# A nanobody against an anti-sigma factor antagonist

The starting design is a 120-residue nanobody that sits across helices and neighbouring loops of an anti-sigma factor antagonist from Pseudomonadota.

Target sequence: MKLNHKDFNGARLVTVCEDRIDAVCAIQFKDEMRKLTDEGPNRVVLDMSQVQFLDSSGLGAVVAVLKAKKSEQSLELASLQPAVHKVFRLTRMDTVFSIHDDATAAIESVANAS

Starting nanobody: DVQLVESGGGLVQAGGSLRLSCAASGFSINTLFLYWGRQAPGKGREWVSFIIVEDDFSAYASSVKGRFTISRDNAKNTLYLQMNNLKPEDTALYYCAKITIRETEVDFSWGQGTQVTVSS

Numbering runs sequentially along each chain, without an antibody scheme, and residues belong to the nanobody unless marked as the target's. In CDR1, F33 rests on target L59. CDR2 covers target V63, K67, M93 and V96, while framework W47 meets target R92 and T95. CDR3 follows target F53 to S56, lies against target A83, V84, V87 and L90, and pairs E103 with target R20.

Every structure and every effect on binding described here comes from computation, not experiment. Each candidate is made from the best design so far, called the incumbent, and compared with it.

## The nonpolar side chains of the CDRs

Problem: What does F33R do to the strength of the complex?

Solution: It is predicted to weaken it greatly. F33 lies against target L59, whereas the arginine variant has no reliable bound position. A charge probably suits this nonpolar spot poorly.

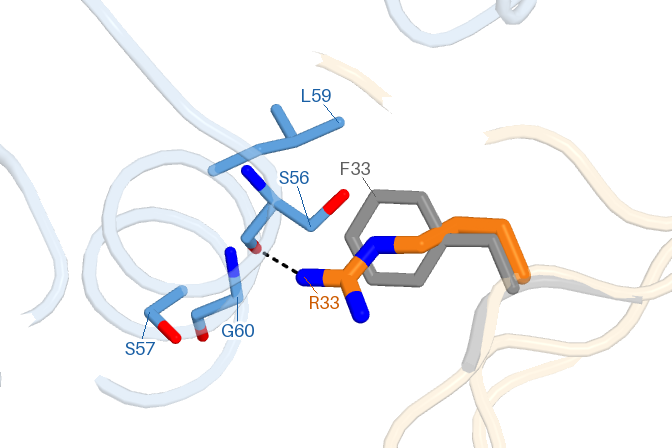
F33R near target S56, S57, L59 and G60, with the old side chain gray, the new one orange and target residues blue. Only one of the repeated predictions is pictured each time, with dashes for its possible hydrogen bonds; only those that persist from model to model count as bonds in the text.

Problem: Describe how the F57Q candidate binds compared with the incumbent.

Solution: It is predicted to bind more weakly. The CDR2 ring nestles against target V63, K67 and V96, while glutamine only grazes target A64 and K67. Lost nonpolar contact is the likely cost.

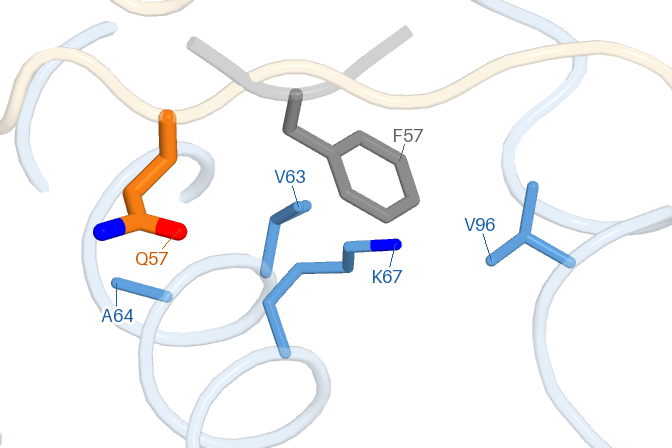
F57Q with target V63, A64, K67 and V96.

Problem: Is the candidate combining F33D, F50H and I101Q worse at binding than the incumbent?

Solution: Yes, it is predicted to be far worse. The original residues cover target L59, M93 and V87, among others, and the variant cannot be placed with confidence. All three replacements bring polarity to a greasy surface, but their effects cannot be separated.

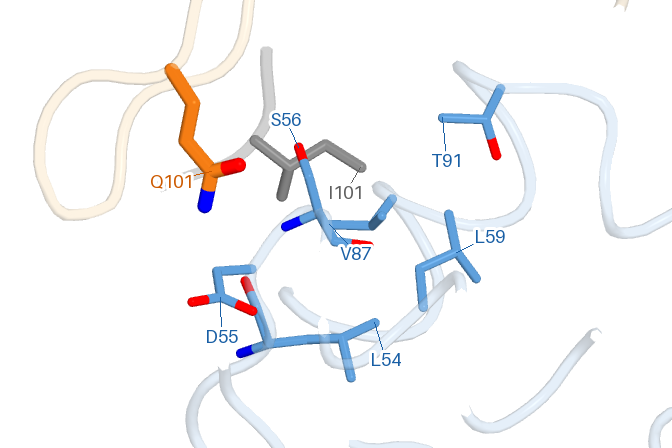
I101Q, laid onto the incumbent's pose, with target D55, S56, L59 and V87.

Problem: Is V106W likely to harm binding?

Solution: Yes, severe harm is predicted. In CDR3, valine fits against target V87 and L90; with tryptophan, no convincing complex emerges. The large indole may not have room.

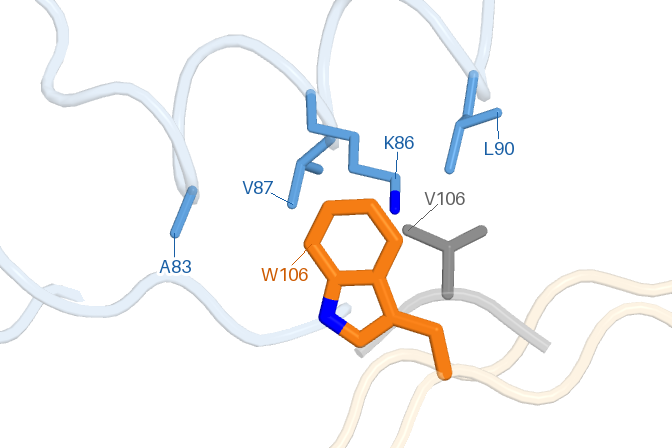
V106W with target A83, K86, V87 and L90.

Problem: In your opinion, does I101H push affinity up or down?

Solution: Far down, in the prediction. I101 touches target D55, S56, L59 and V87, and its backbone hydrogen-bonds to target S56. The variant's placement is uncertain, perhaps because a flat, polar ring cannot reproduce isoleucine's fit.

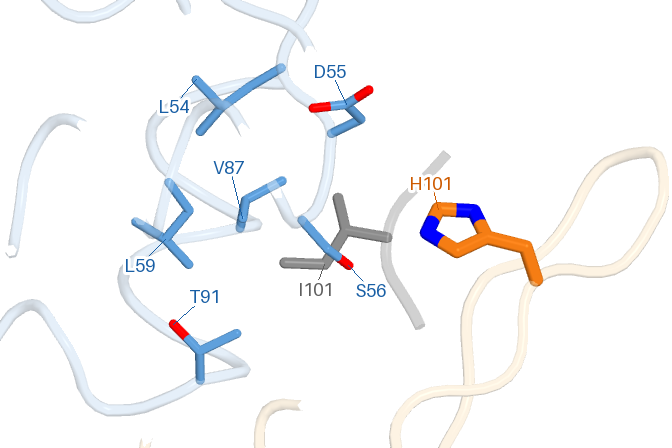
I101H, laid onto the incumbent's pose, with target D55, S56, L59 and V87.

Problem: What do I52F, I101H and T104F together do to the strength of the complex?

Solution: They are predicted to weaken it greatly, leaving no dependable pose. In the incumbent, I52 meets target V63 and M93, and T104 sits among target F53, L54, A83, V84 and V87. I101H is very damaging alone, so neither phenylalanine can be judged.

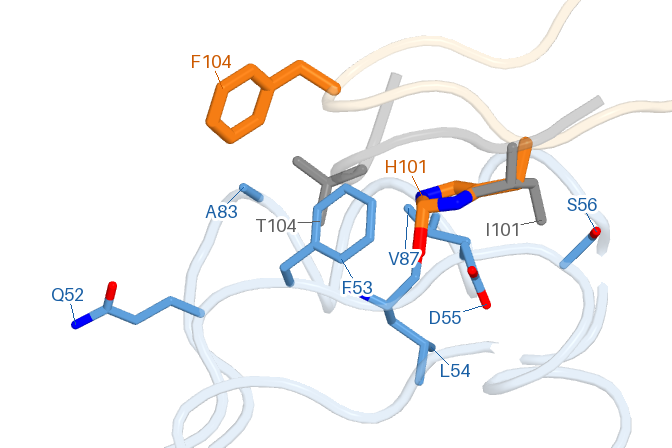
I101H and T104F with target F53, L54, S56, A83 and V87.

Problem: Describe how the V106F candidate binds relative to the incumbent.

Solution: Its modelled binding is far weaker, and no clear arrangement replaces valine's fit on target V87 and L90. The similar result with tryptophan suggests that aromatic side chains are too bulky here.

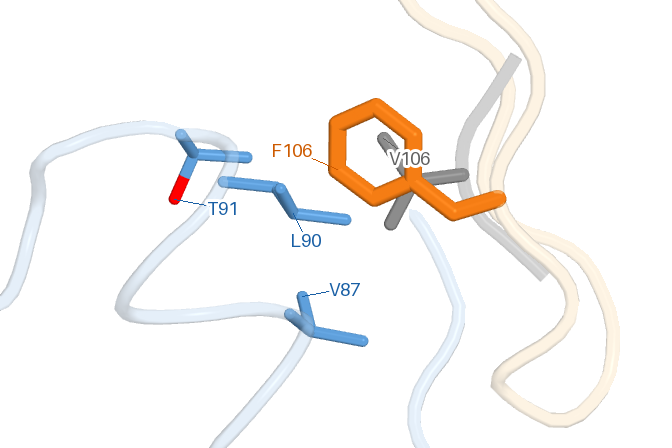
V106F with target V87, L90 and T91.

## The edges of CDR2 and CDR3

Problem: Is the D56Q candidate worse at binding than the incumbent?

Solution: No, it is predicted to be about equivalent. The backbone hydrogen bond to target K67 gives way to a glancing touch, and F57 also loses contact with that lysine. These contacts seem to matter little in this setting.

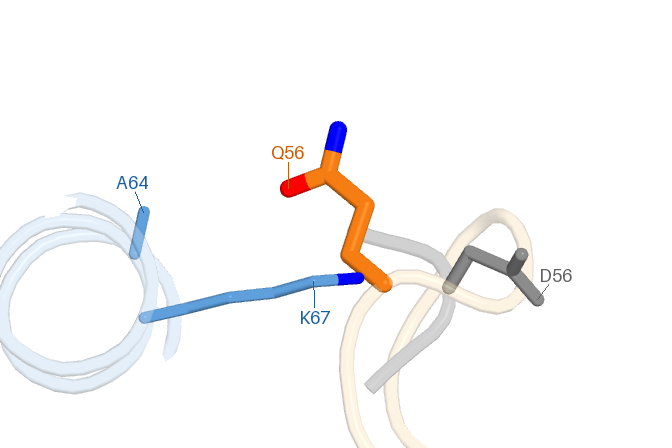
D56Q with target A64 and K67.

Problem: Is S58T likely to harm binding?

Solution: No, it is expected to be neutral. Neither residue keeps contact with the target. F50 gains a contact with target R92 to no evident benefit, and the starting design remains the incumbent.

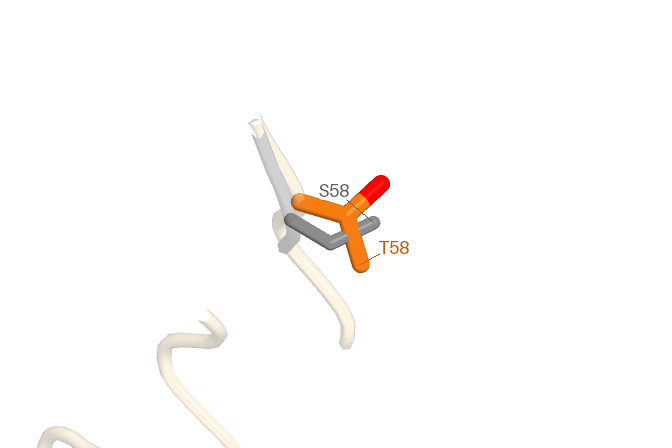
S58T, with no target residue close enough to draw.

Problem: Would you expect I99V to push affinity up or down?

Solution: Up, by the prediction, and I99V is carried forward. Both side chains merely brush target S56 and T91. F50 gains contact with target R92, but it also does so with the neutral S58T, so the contacts do not explain the improvement.

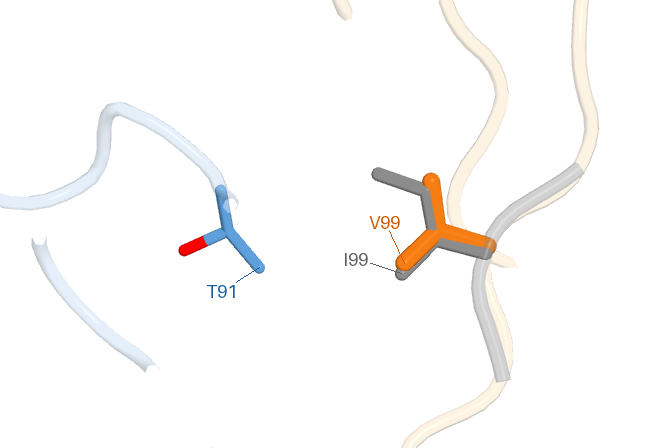
I99V with target T91.

Problem: What does T100N do to the strength of the complex?

Solution: Nothing notable is predicted. Threonine and asparagine both just skim target S56, and T104 loses contact with target V84 at no apparent cost.

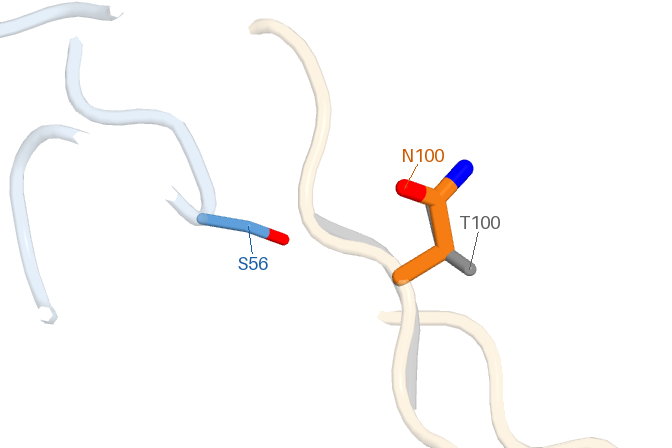
T100N with target S56.

Problem: Describe how the T100L candidate binds compared with the incumbent.

Solution: It is predicted to bind about as well. Leucine also hardly reaches target S56, and T104 again lets go of target V84. Polar and nonpolar replacements fare alike, suggesting that this side chain contributes little. T100 stays.

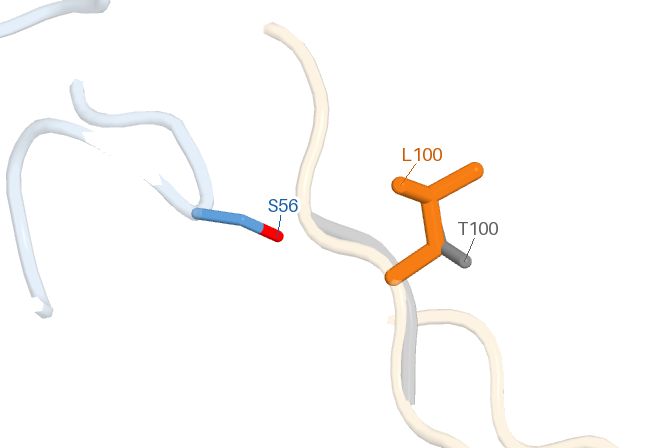
T100L with target S56.

## The CDR2 turn and outlying positions

Problem: Is the D55V candidate worse at binding than the incumbent?

Solution: No, it is predicted to be better, and D55V joins I99V in the incumbent. Aspartate touches target A64, whereas valine covers target G60, V63 and A64, keeping the backbone hydrogen bond to target K67. A nonpolar side chain probably suits this helix face better. Elsewhere, D56 gains a salt bridge to target K67, F33 reaches target S56, and T104 loses target V84.

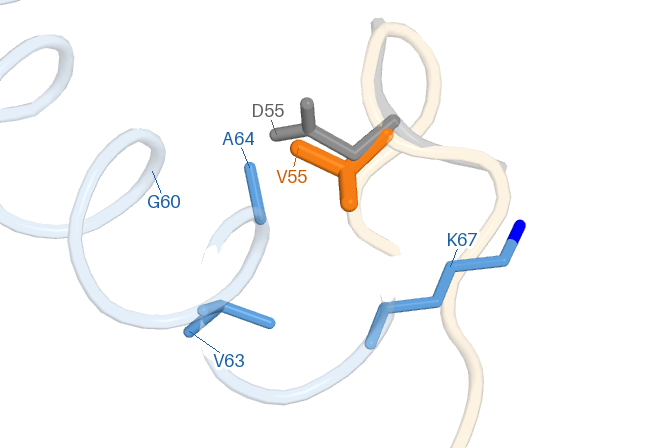
D55V with target G60, V63, A64 and K67.

Problem: Is D56I likely to harm binding?

Solution: Yes, harm is predicted. The backbone hydrogen bond to target K67 survives, but the salt bridge disappears and V55 loses target G60. The charge seems to matter now that it has a partner; the neutral D56Q result comes from a design without that bridge.

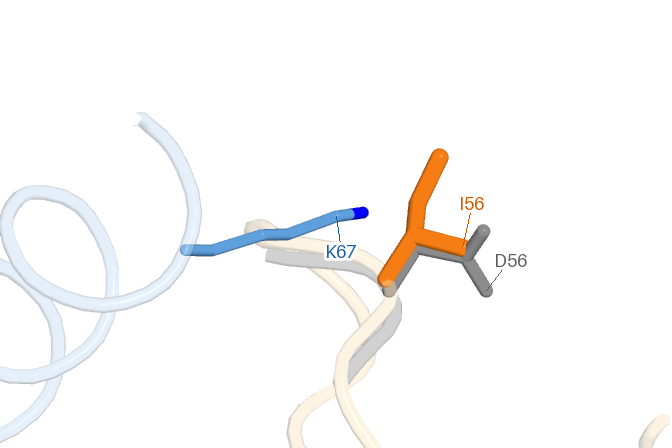
D56I with target K67.

Problem: In your view, does D107T push affinity up or down?

Solution: Neither, by the prediction, so it is not kept. This CDR3 position has no lasting target contact with either residue.

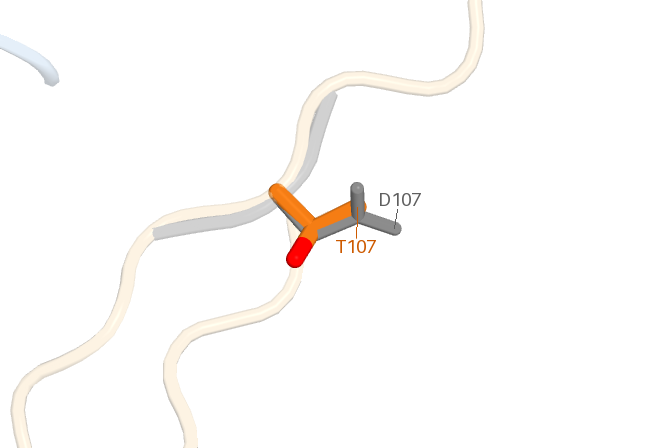
D107T, with no target residue near enough to show.

Problem: What does N30S do to the strength of the complex?

Solution: The computed strength hardly changes. Neither asparagine nor serine steadily engages the target from this part of CDR1, and N30 stays.

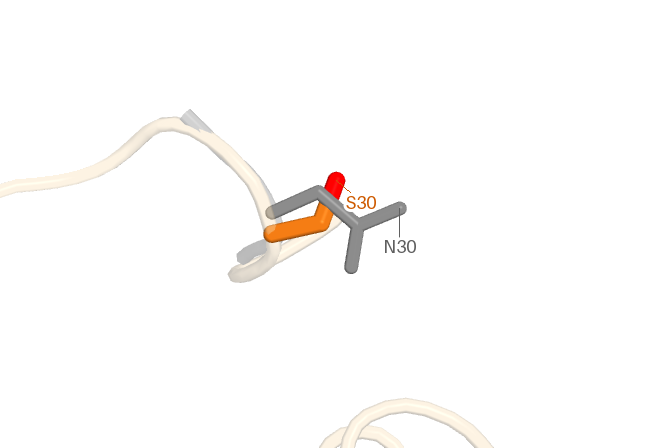
N30S, with no target residue within drawing range.

Problem: Describe how the D56Y candidate binds relative to the incumbent.

Solution: It is predicted to bind more weakly. Tyrosine keeps the backbone hydrogen bond to target K67 but cannot form the salt bridge, and V55 slips off target G60 and V63. Aspartate may help seat its neighbour as well as pair with the lysine.

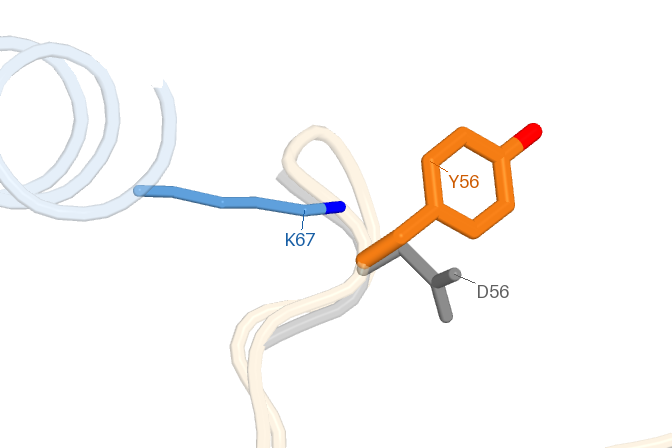
D56Y with target K67.

Problem: Is the V55I candidate worse at binding than the incumbent?

Solution: No, it is modelled as about equivalent, and V55 stays. Isoleucine retains target V63 and A64 and the bond to target K67, but misses target G60. F50 loses target R92 and D56 loses its salt bridge, so that bridge alone may not explain the results at position 56.

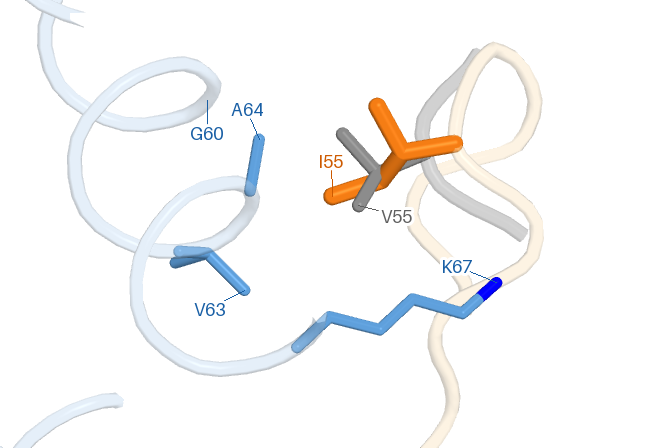
V55I with target G60, V63, A64 and K67.

## CDR1 and the CDR3 contact with the target loop

Problem: Are L32A, T104S and D107T together likely to harm binding?

Solution: No, they are predicted to help, and all three are kept. Positions 32 and 107 make no steady target contact before or after. Like threonine, S104 touches target A83 and bonds backbone to backbone with target L54. It gives up target F53 and V87 but adds hydrogen bonds to the backbone of target Q52 and L54. Those bonds may contribute, although no candidate isolates T104S or L32A, and D107T alone is neutral.

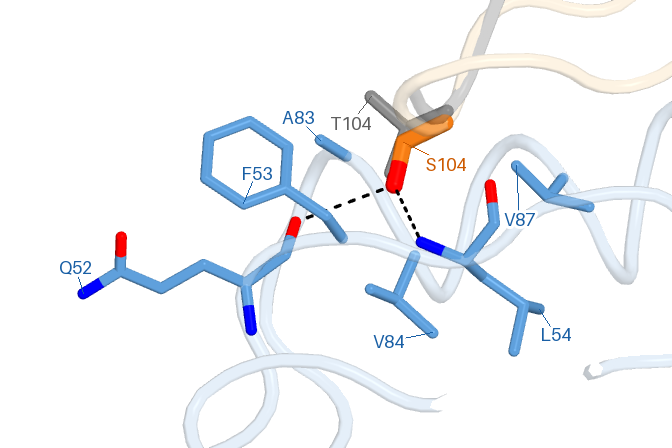
T104S with target Q52, F53, L54, A83 and V87.

## The whole interface

The best design of the series carries L32A, D55V, I99V, T104S and D107T. Its interface is modelled with confidence, and it is predicted to bind far better than the starting design.

Final nanobody: DVQLVESGGGLVQAGGSLRLSCAASGFSINTAFLYWGRQAPGKGREWVSFIIVEVDFSAYASSVKGRFTISRDNAKNTLYLQMNNLKPEDTALYYCAKVTIRESEVTFSWGQGTQVTVSS

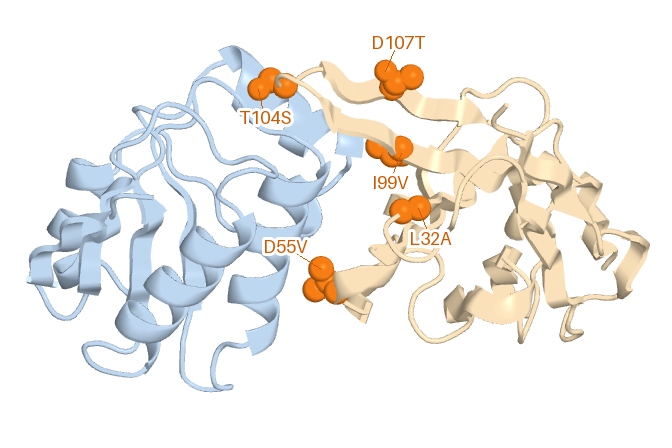
The whole final complex, with the target pale blue, the nanobody pale orange and side chains that differ from the start as orange spheres.

The predictions favor a nonpolar centre, with aromatic F33, F50 and F57 and aliphatic I52 over target L59, V63, M93 and V96. Y35 and W47 flank it at target T91, R92 and T95. In CDR2, they favor valine or isoleucine at 55 against target V63 and A64, and, alongside V55, aspartate at 56 facing target K67.

In CDR3, they favor branched aliphatic I101 and V106 against target L59, V87 and L90. The best design also holds the target loop through a small hydroxyl residue at 104 and pairs E103 with target R20, though neither feature is tested alone. Positions 30, 58, 100 and 107 tolerate the replacements tried. The predictions argue against polar or charged replacements at 33, 57 and 101, aromatic bulk at 106, and large uncharged residues at 56 once V55 is present.